Supplementary Note: Successive mutations in a nanobody modelled against an archaeal Roadblock/LAMTOR2 domain protein

The target is a Roadblock/LAMTOR2 domain-containing protein from Archaea, and the chain used here may be a single domain of it. The binder is a nanobody, a single antibody domain of 113 residues that meets its target mainly through three loops, CDR1, CDR2 and CDR3, with some help from the framework between them. No molecule described here has been made or assayed: the structures are computed, and so is every effect on binding. Both chains are numbered sequentially from their first residue, so the nanobody numbers do not follow an antibody numbering scheme.

Target sequence: MVEADKIKELASSLIRGARGNIEVVVIASEDGLPLATEILGKPVDTDAMAAVGAAISGATGSLIAMFESETGKEVVQPRMIDTVLPDGRHLIVKPVGNVLICTLTSERPNLGLIFLLLEDLDRTKE

Starting nanobody sequence: EVQLVESGGGVVQPGGSLRLSCVASRITVSFHPMAWYRQTPGNQRDWLATIFTSGSTSYADSVKGRFTVSRDNAKNTVYLQMNSLRPEDTALYYCRDANRGYWGQGTLVTVSS

Computed backbone of the complex, before any changes:
Amino acid sequence: MVEADKIKELASSLIRGARGNIEVVVIASEDGLPLATEILGKPVDTDAMAAVGAAISGATGSLIAMFESETGKEVVQPRMIDTVLPDGRHLIVKPVGNVLICTLTSERPNLGLIFLLLEDLDRTKE
Amino acid sequence: EVQLVESGGGVVQPGGSLRLSCVASRITVSFHPMAWYRQTPGNQRDWLATIFTSGSTSYADSVKGRFTVSRDNAKNTVYLQMNSLRPEDTALYYCRDANRGYWGQGTLVTVSS
Repeated sequence: MVEADKIKELASSLIRGARGNIEVVVIASEDGLPLATEILGKPVDTDAMAAVGAAISGATGSLIAMFESETGKEVVQPRMIDTVLPDGRHLIVKPVGNVLICTLTSERPNLGLIFLLLEDLDRTKE
Repeated sequence: EVQLVESGGGVVQPGGSLRLSCVASRITVSFHPMAWYRQTPGNQRDWLATIFTSGSTSYADSVKGRFTVSRDNAKNTVYLQMNSLRPEDTALYYCRDANRGYWGQGTLVTVSS
């Protein structure tokens, strides 16, 4: 209840802070269930976006674990996964704690602003 | 708030066995590849074993055949069964979430007569 309200406020805050550069925020569980969504503009399939974000995060984790088993040493974790779509939008997945912050950008996004907003989440443990 | 807590370390004679536990909170162990590492003084942590989300496992050559990683999803716990222990297995043992890079605080295993 209280955590659900905080997650919803986080999604709203990201939309506002991005000043139009983020069109959709889906905060998802690691098994791909949407916990909060905020949409600026045209509707999207947020259930699908949550599932895709979880799949991307899981595949990346498996790849990291394979490299760790091959080298015998820990691998530095990526802070986020950025996928450039054919229309110029980015799907950016950022793990924070036990949730995934999935953002779909505008077509010509200010990535510097978006990365700053997302990286700041590491300091707040959200 | 994500925590990994290892337990089960102790002192054991060569040839003995120990089972280490890693209880996770705020993550679900079945959704992440989970690993065991160990560290001796003055050295980096060395990878020992991983259990992948599929349930498949991988082991370092130094422990293959002696150590078994497993998990209990209902208890959100990962285990390391250590058999045929040797003095060189003496180390601080860590649980790691390989997906997210989280570490536990470690549990000490000492193998000595």

The site on the target combines one face of a helix, from Ser57 to Glu70, with strand residues Pro95, Val99 and Leu100 and with loops around Glu30, Gly72 to Val75, Arg79 and Gly97 to Asn98. Its character is mixed. The helix offers a small, fairly greasy surface at Gly61, Ala65 and Met66, while Glu30, Asp31, Glu68 and Glu74 bring negative charge around it.

In the starting model, the nanobody's CDR1 places Phe31 against the target's Asp31, His32 in a hydrogen bond with Glu30, and Pro33 against Gly61 and Ala65. In CDR2, Phe52 lies on Ala65 and Met66. In CDR3, Arg96 forms a salt bridge with Glu68 and a hydrogen bond to the backbone of Val75, Ala98 rests on Ala65, Asn99 reaches the backbone of Ser57, and Arg100 pairs with Glu30 beside Pro95. The framework residues Tyr37, Arg45, Trp47 and Trp103 hold the Glu68 to Glu74 side of the site. This design is the first reference; each candidate below is built on the reference of the moment and compared with it.

The first candidate carries two mutations, Phe31 to Ile in CDR1 and Ala98 to Arg in CDR3. Swapped into the reference, the pair is predicted to impair binding to the target severely, and the reference stands. Phe31 lies on the target's Asp31 and Ala98 on its Ala65, where the Ala98 backbone also hydrogen-bonds to Gln77. The model finds no reliable placement for the changed nanobody, so its new contacts cannot be read. One plausible reason is that Arg, long and charged, fits poorly where a small Ala sat against Ala65, but the pair is not separated here.

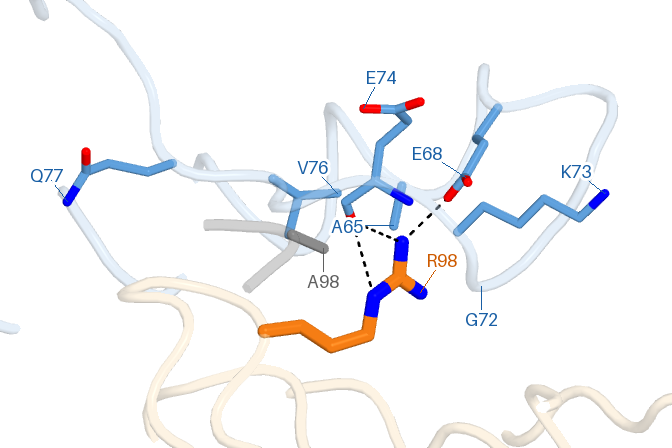
Close-up of Ala98 to Arg, with the old side chain in gray, the new one in orange and target residues, including Ala65, Glu68 and Gln77, in blue. Dashes in these pictures mark polar contacts in a single prediction; the text goes by what most predictions agree on, which may be fewer bonds.

The next candidate changes Arg26 to Leu in CDR1, and Arg96 to Lys and Arg100 to Gln in CDR3. With these three mutations, the predicted association with the target seems to deteriorate, and the reference is kept. Leu26 gains contact with the target's Asn98, and Thr28 gains hydrogen bonds to Glu30. Against that, Lys96 keeps the salt bridge with Glu68 but loses the hydrogen bond to the Val75 backbone, and Gln100 keeps Pro95 and the Gly97 backbone but loses the salt bridge with Glu30. Tyr37 and Asn99 each lose a hydrogen bond as well. Gln is neutral and cannot pair with the charge of Glu30, which may account for part of the loss.

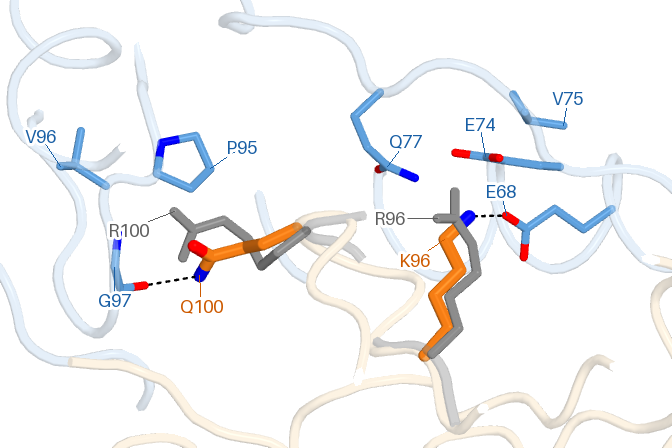
Close-up of Arg100 to Gln and Arg96 to Lys, with the target's Glu68, Glu74, Val75, Pro95 and Gly97 among the residues drawn.

Phe52 to Ala in CDR2 and Arg100 to Ile in CDR3 come together in the next candidate. This variant is predicted to be a weaker binder than the reference, which is retained. Phe52 covers the target's Ala65 and Met66, and Arg100 holds Glu30, Pro95 and the Gly97 backbone. The variant has no dependable modelled pose, so what replaces these contacts is unknown. Ala is much smaller than Phe and Ile carries no charge, so both original interactions are probably diminished; the share of each mutation stays open.

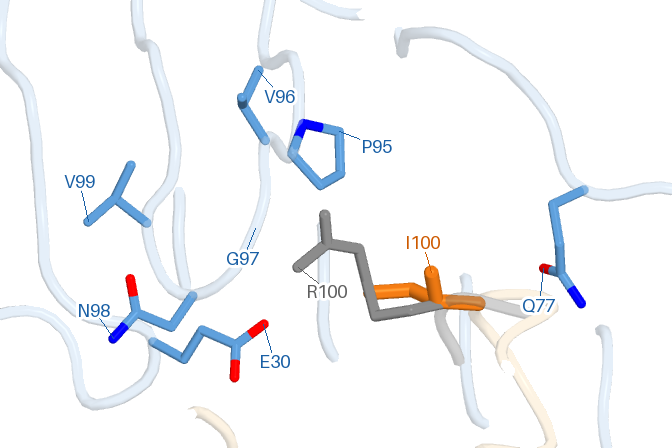
Close-up of Arg100 to Ile, the variant laid onto the earlier design's pose, with the target's Glu30, Pro95, Gly97 and Asn98 among the residues drawn.

A single mutation follows, His32 to Gln in CDR1. Its likely effect is that binding gets much weaker, by prediction, and His32 stays. In the reference this residue makes a hydrogen bond to the target's Glu30. Gln is also polar and could in principle form one, yet the model does not settle on a binding arrangement. His can carry a positive charge and Gln cannot, which may matter beside an acidic residue, although the contacts alone do not explain so large a drop.

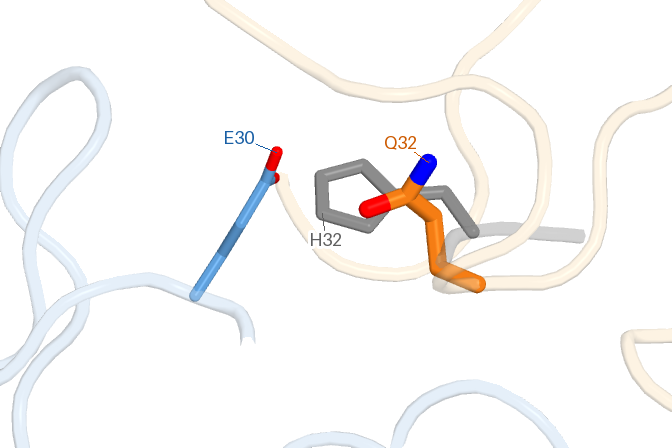
Close-up of His32 to Gln, with the target's Glu30 drawn.

The next candidate combines Phe31 to Met in CDR1 with Phe52 to Trp and Ser58 to Val in CDR2. The predicted call is strongly reduced binding, and none of the three is adopted. Before the change, Phe31 touches the target's Asp31, Phe52 covers Ala65 and Met66, and Ser58 only grazes Ser69. The pose of the variant is too uncertain to interpret. Trp is larger than Phe and may not fit the same small patch, but three simultaneous mutations leave the cause unresolved.

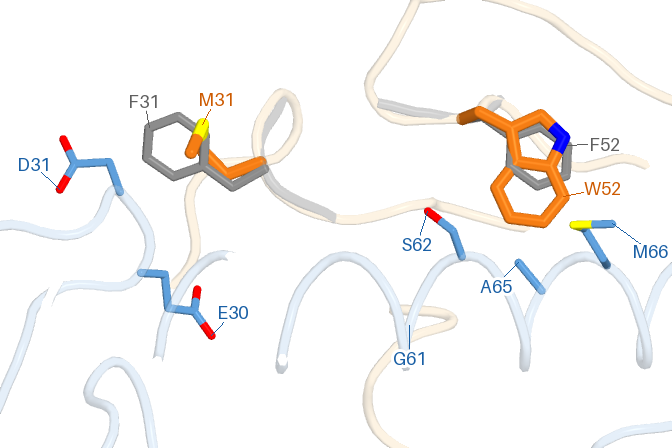
Close-up of Phe52 to Trp and Phe31 to Met, the variant laid onto the earlier design's pose, with the target's Glu30, Asp31, Ala65 and Met66 among the residues drawn.

Phe31 to Ile in CDR1 is now paired with Asn99 to Ser in CDR3. The expected effect on the nanobody's hold on the target is a tighter one, and both mutations pass into the new reference. Ile31 rests on the target's Glu30 where Phe31 lay on Asp31. Ser99 keeps its contact with Gly61 but gives up the hydrogen bond to the Ser57 backbone, while Arg100 gains one to Ser57 and loses its bond to the Gly97 backbone. The smaller Ser may sit more easily against Gly61, though the pair must share the credit.

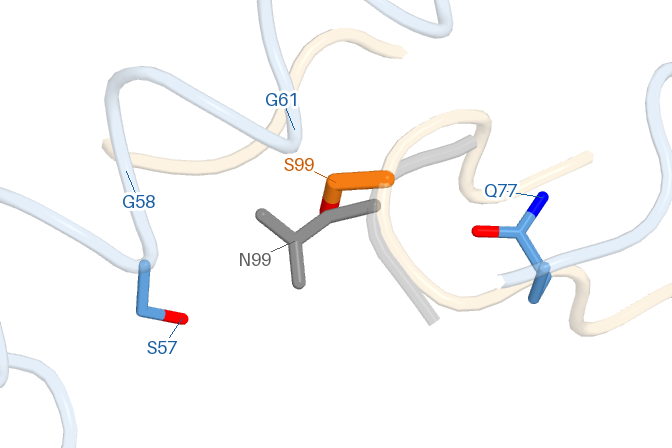
Close-up of Asn99 to Ser, with the target's Ser57, Gly58, Gly61 and Gln77 drawn.

The next candidate brings Pro33 to Ser in CDR1, with Arg100 to Trp and Tyr102 to Phe in CDR3. Swapped into the reference, the trio is predicted to boost binding to the target, and all three mutations are carried forward. Ser33 makes less contact than Pro33, which lay on Ala65. Trp100 loses the salt bridge with Glu30 but keeps the hydrogen bond to Ser57 and spreads over Glu30, Pro95, Asn98 and Leu100. Phe102 now lies against Gly97, and Val2, Arg26 and Thr28 gain contacts too. The broad aromatic surface of Trp may compensate for the lost charge pair, but no single mutation is isolated.

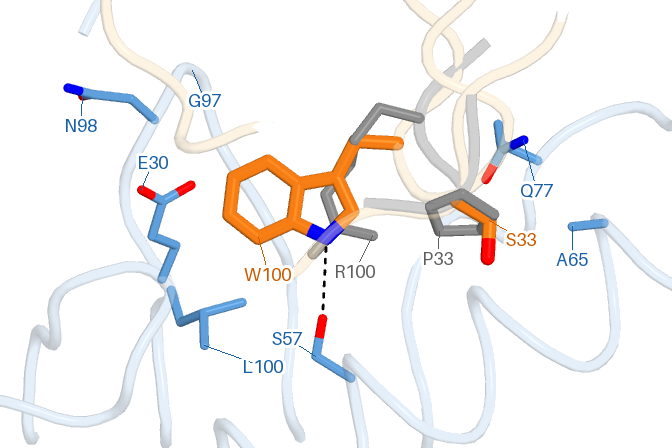
Close-up of Arg100 to Trp and Pro33 to Ser, with the target's Glu30, Ser57, Pro95's neighbours Gly97 and Asn98, and Leu100 among the residues drawn.

Ile31 to Lys in CDR1 and Ser99 to Tyr in CDR3 make up the next candidate. With them, the modelled association with the target seems to deteriorate sharply, and the reference is unchanged. Ile31 lies on the target's Glu30 and Asp31, and Ser99 on Gly61. Lys would bring a positive charge close to two acids, which might look favorable, yet no trustworthy pose emerges. Tyr is far bulkier than Ser beside Gly61, a possible source of the trouble, though either mutation could be responsible.

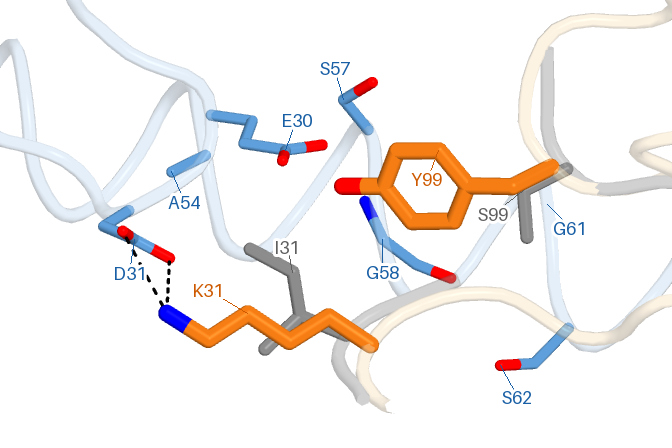
Close-up of Ser99 to Tyr and Ile31 to Lys, with the target's Glu30, Asp31, Ser57 and Gly61 among the residues drawn.

Thr50 to Ile, in CDR2, is tried alone. The variant is predicted to be a weaker binder than the reference, so Thr50 remains. Thr50 makes only slight contact with the target's Ala65 and Ser69. Ile50 gains a firmer contact with Ala65, but the backbone hydrogen bond between the nanobody's Trp47 and the target's Gly72 disappears. The extra greasy contact probably does not repay that loss.

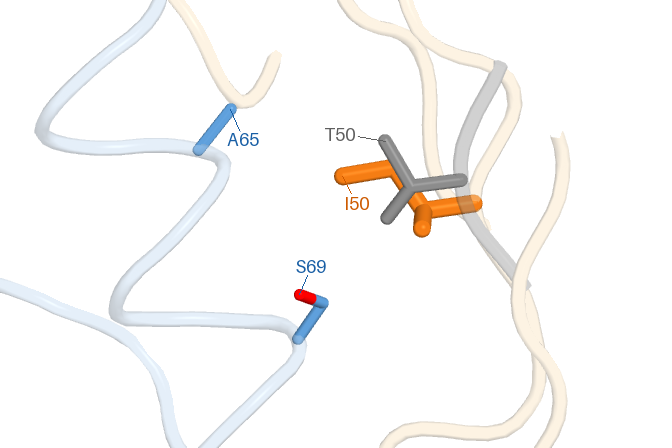
Close-up of Thr50 to Ile, with the target's Ala65 and Ser69 drawn.

Three mutations come next: Arg26 to Tyr and Ile27 to Thr in CDR1, and Ser99 to Leu in CDR3. Their likely combined effect is that binding gets much weaker, as computed, and all three are dropped. Arg26 pairs with the target's Glu3 and touches Asn98, Ile27 lies near Glu30, and Ser99 rests on Gly61. The variant cannot be placed with confidence. Tyr removes the positive charge that faces Glu3, which may contribute, but the trial does not apportion the damage.

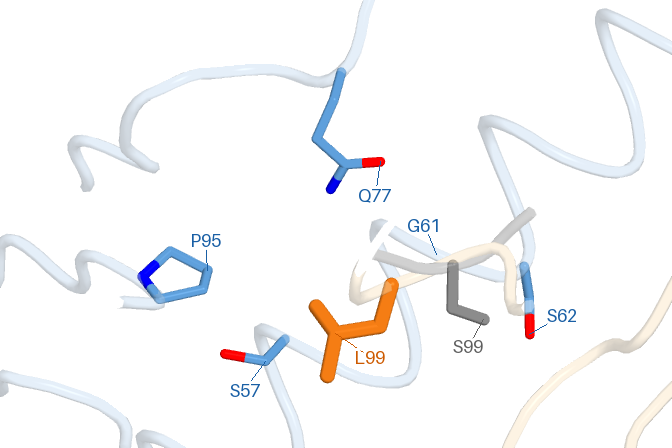
Close-up of Ser99 to Leu, with the target's Ser57, Gly61, Ser62, Gln77 and Pro95 drawn.

The next candidate joins His32 to Asn in CDR1, Phe52 to Tyr in CDR2 and Gly101 to Leu in CDR3. Binding is predicted to be greatly reduced, and the reference holds. His32 bonds to the target's Glu30, Phe52 covers Ala65 and Met66, and Gly101 lies close to Gln77 with little contact. No clear pose is available for the variant. Tyr adds a polar hydroxyl to a ring that sits on a greasy patch, one possible cost among three that cannot be told apart.

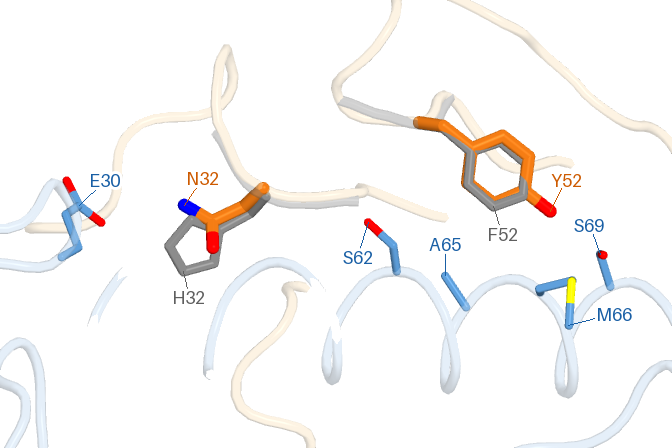
Close-up of Phe52 to Tyr and His32 to Asn, the variant laid onto the earlier design's pose, with the target's Glu30, Ala65, Met66 and Ser69 among the residues drawn.

Arg96 to Tyr and Ser99 to Tyr, both in CDR3, are combined next. The expected effect on the nanobody's hold on the target is a much looser one, and neither is kept. In this reference model Arg96 forms salt bridges with both Glu68 and Glu74 and bonds to the Val75 backbone, while Ser99 lies on Gly61. The model gives no usable picture of the replacements. Tyr has no positive charge to offer the two acids, a likely part of the loss, though the second Tyr may add its own.

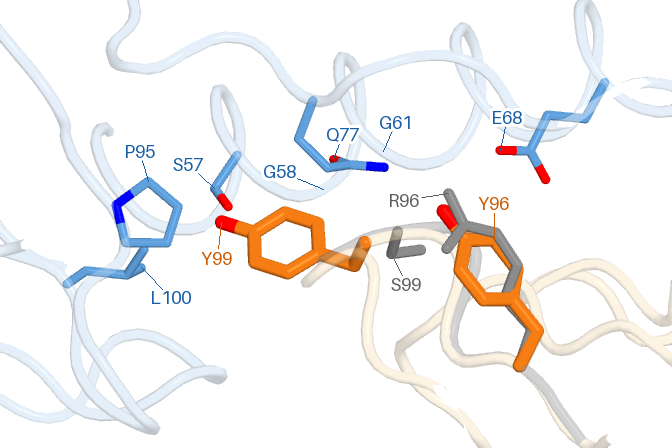
Close-up of Arg96 to Tyr and Ser99 to Tyr, the variant laid onto the earlier design's pose, with the target's Ser57, Gly61, Glu68 and Gln77 among the residues drawn.

Ser58 to Arg, in CDR2, is a single mutation. Swapped into the reference, it is predicted to boost binding to the target, and Arg58 joins the new reference. Ser58 scarcely meets the target's Ser69, whereas Arg58 both lies against Ser69 and hydrogen-bonds to it. The longer, polar side chain probably reaches a surface that Ser leaves largely unused. Since nothing else changes, the predicted gain belongs to this mutation.

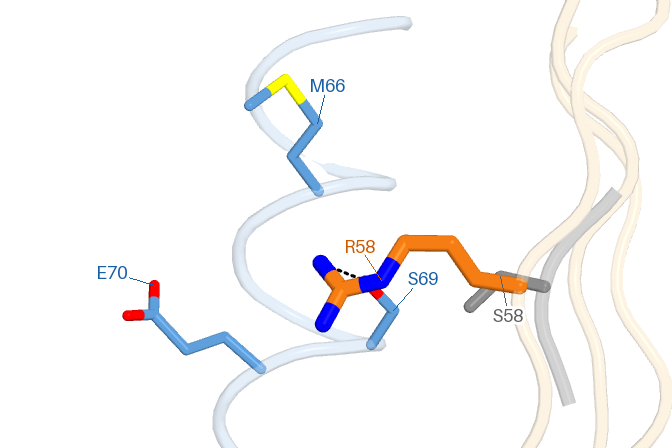
Close-up of Ser58 to Arg, with the target's Met66, Ser69 and Glu70 drawn.

Thr28 to Ile, in CDR1, is also tested alone. With it, the predicted association with the target seems to deteriorate, and Thr28 is kept. Thr28 bonds to the target's Glu30 through both its backbone and its side chain. Ile28 retains the backbone bond and lies against Glu30, but its side chain cannot hydrogen-bond. Losing that polar link to an acidic residue is the probable reason.

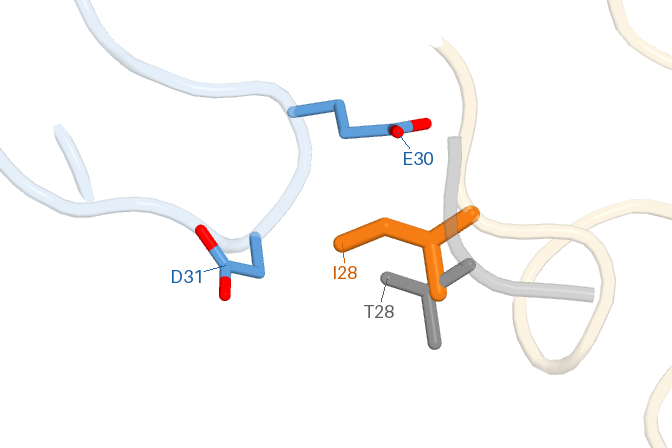
Close-up of Thr28 to Ile, with the target's Glu30 and Asp31 drawn.

The next candidate pairs Ile27 to Leu in CDR1 with Gly101 to Tyr in CDR3. This variant is predicted to be a much weaker binder than the reference, and both mutations are set aside. Leu27 stays near the target's Glu30 with little contact, as Ile27 did. Tyr101 gains contact with Gln77 and Pro78 and a hydrogen bond to the Pro78 backbone, while Ser99 loses its contact with Gly61. Tyr is vastly larger than Gly and may disturb the loop around it, but the listed contacts do not account for the size of the drop.

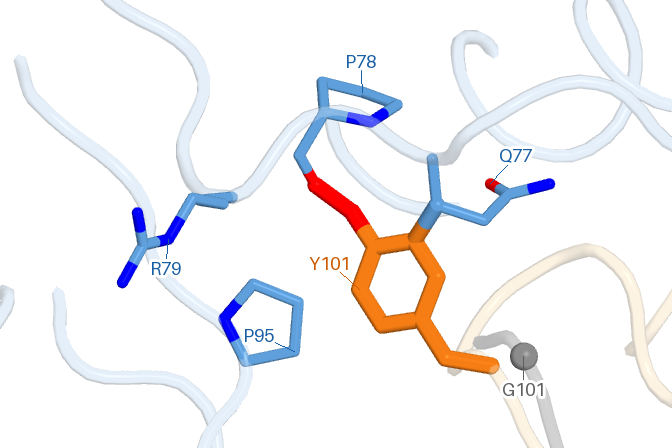
Close-up of Gly101 to Tyr, with the target's Gln77, Pro78, Arg79 and Pro95 drawn.

Ile31 to Val and Ser33 to Leu, both in CDR1, come next. Their likely joint effect is that binding gets much weaker, by prediction, and the reference does not change. Ile31 lies on the target's Glu30, and Ser33 sits lightly near Gly61, Ser62 and Ala65. The variant's pose is unresolved. Val differs little from Ile, so the bulkier Leu33 is perhaps the likelier culprit, but this remains a guess while the two are tested together.

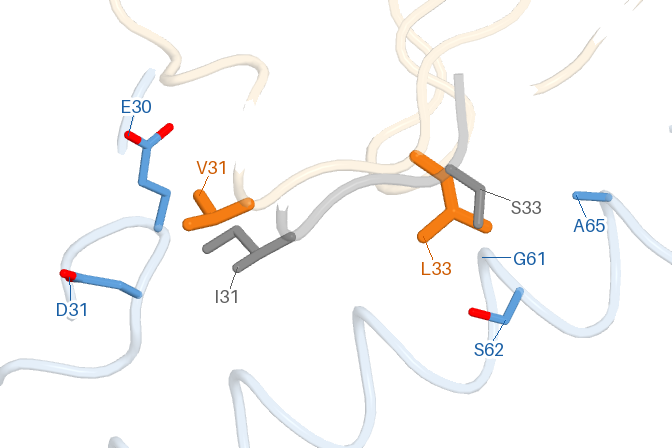
Close-up of Ser33 to Leu and Ile31 to Val, with the target's Glu30, Asp31, Gly61, Ser62 and Ala65 drawn.

Phe52 to Asn, in CDR2, is examined on its own. Binding is predicted to be strongly reduced, and Phe52 stays. Its ring covers the target's Ala65 and Met66 in the reference; with Asn52, the model no longer commits to a pose. Asn is smaller and polar, so it probably cannot replace the greasy cover that Phe provides.

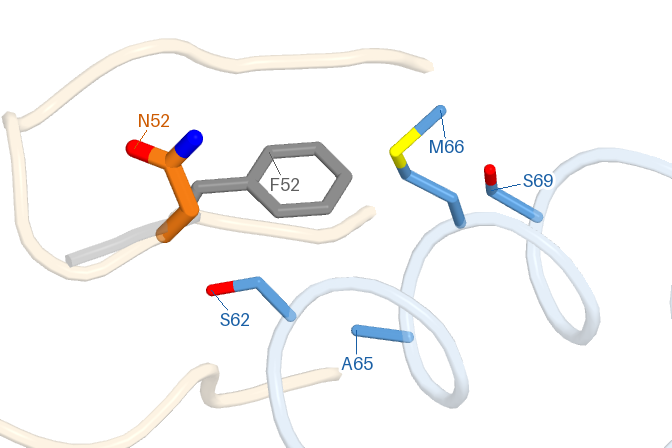
Close-up of Phe52 to Asn, the variant laid onto the earlier design's pose, with the target's Ser62, Ala65, Met66 and Ser69 drawn.

Ile31 to Ala, in CDR1, is likewise a single mutation. The expected effect on the nanobody's hold on the target is a looser one, and Ile31 is retained. Ala31 still touches the target's Glu30. Elsewhere Arg96 gains a salt bridge with Glu74 and moves out of the proximity to Arg79 that set two like charges together, and the Ala98 backbone bonds to Gln77. These changes look favorable, so the contacts do not explain the result; the smaller surface of Ala is a possible reason.

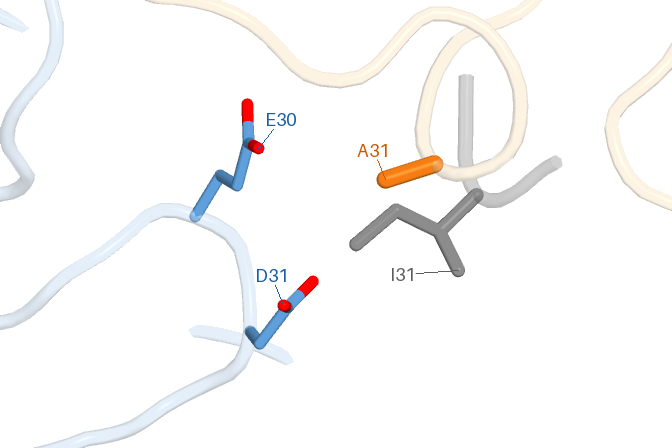
Close-up of Ile31 to Ala, with the target's Glu30 and Asp31 drawn.

The best design is therefore the reference that gained Arg58. It differs from the start by Phe31 to Ile, Pro33 to Ser, Ser58 to Arg, Asn99 to Ser, Arg100 to Trp and Tyr102 to Phe. It is predicted to bind far better than the starting nanobody, in a pose modelled with confidence.

Final nanobody sequence: EVQLVESGGGVVQPGGSLRLSCVASRITVSIHSMAWYRQTPGNQRDWLATIFTSGSTRYADSVKGRFTVSRDNAKNTVYLQMNSLRPEDTALYYCRDASWGFWGQGTLVTVSS

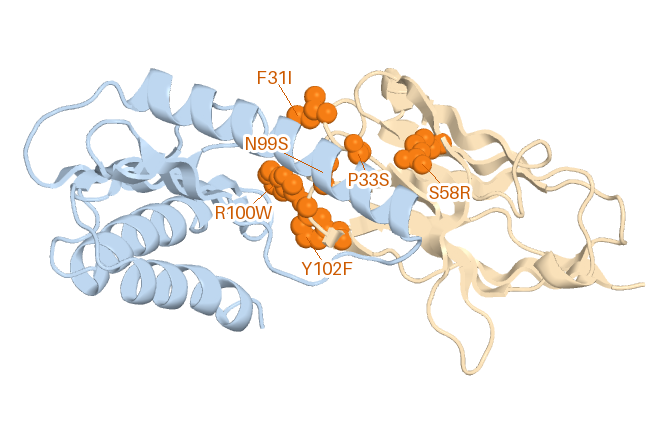
The whole final complex, with the target in pale blue, the nanobody in pale orange and the side chains that differ from the start as orange spheres.

Taken together, the predictions favor a binder that meets the target's helix with small or greasy residues and its acidic rim with polar or positive ones. At position 52, Phe over Ala65 and Met66 is the clearest requirement: Asn alone is very costly, and Ala, Trp and Tyr all appear in losing combinations. Near Glu30, His32 and Thr28 are best kept, since Gln32 and Ile28 each lose on their own. At position 31, Ile is preferred to Ala, while Met, Lys and Val fail only in company, so their own effects are uncertain.

In CDR3, Arg96 suits Glu68 and the Val75 backbone, and Lys and Tyr appear there only in losing sets. Small residues are favored at 98, 99 and 101, where every larger side chain tried belongs to a losing combination. Trp100 offers broad aromatic contact around Pro95 and Asn98, though its gain is shared with Ser33 and Phe102. At the edge of CDR2, Arg58 reaching Ser69 is a gain the predictions assign to one mutation alone. What they advise against is bulk near Gly61, loss of the polar links to Glu30, and greasy additions such as Ile50 that come at the cost of an existing hydrogen bond.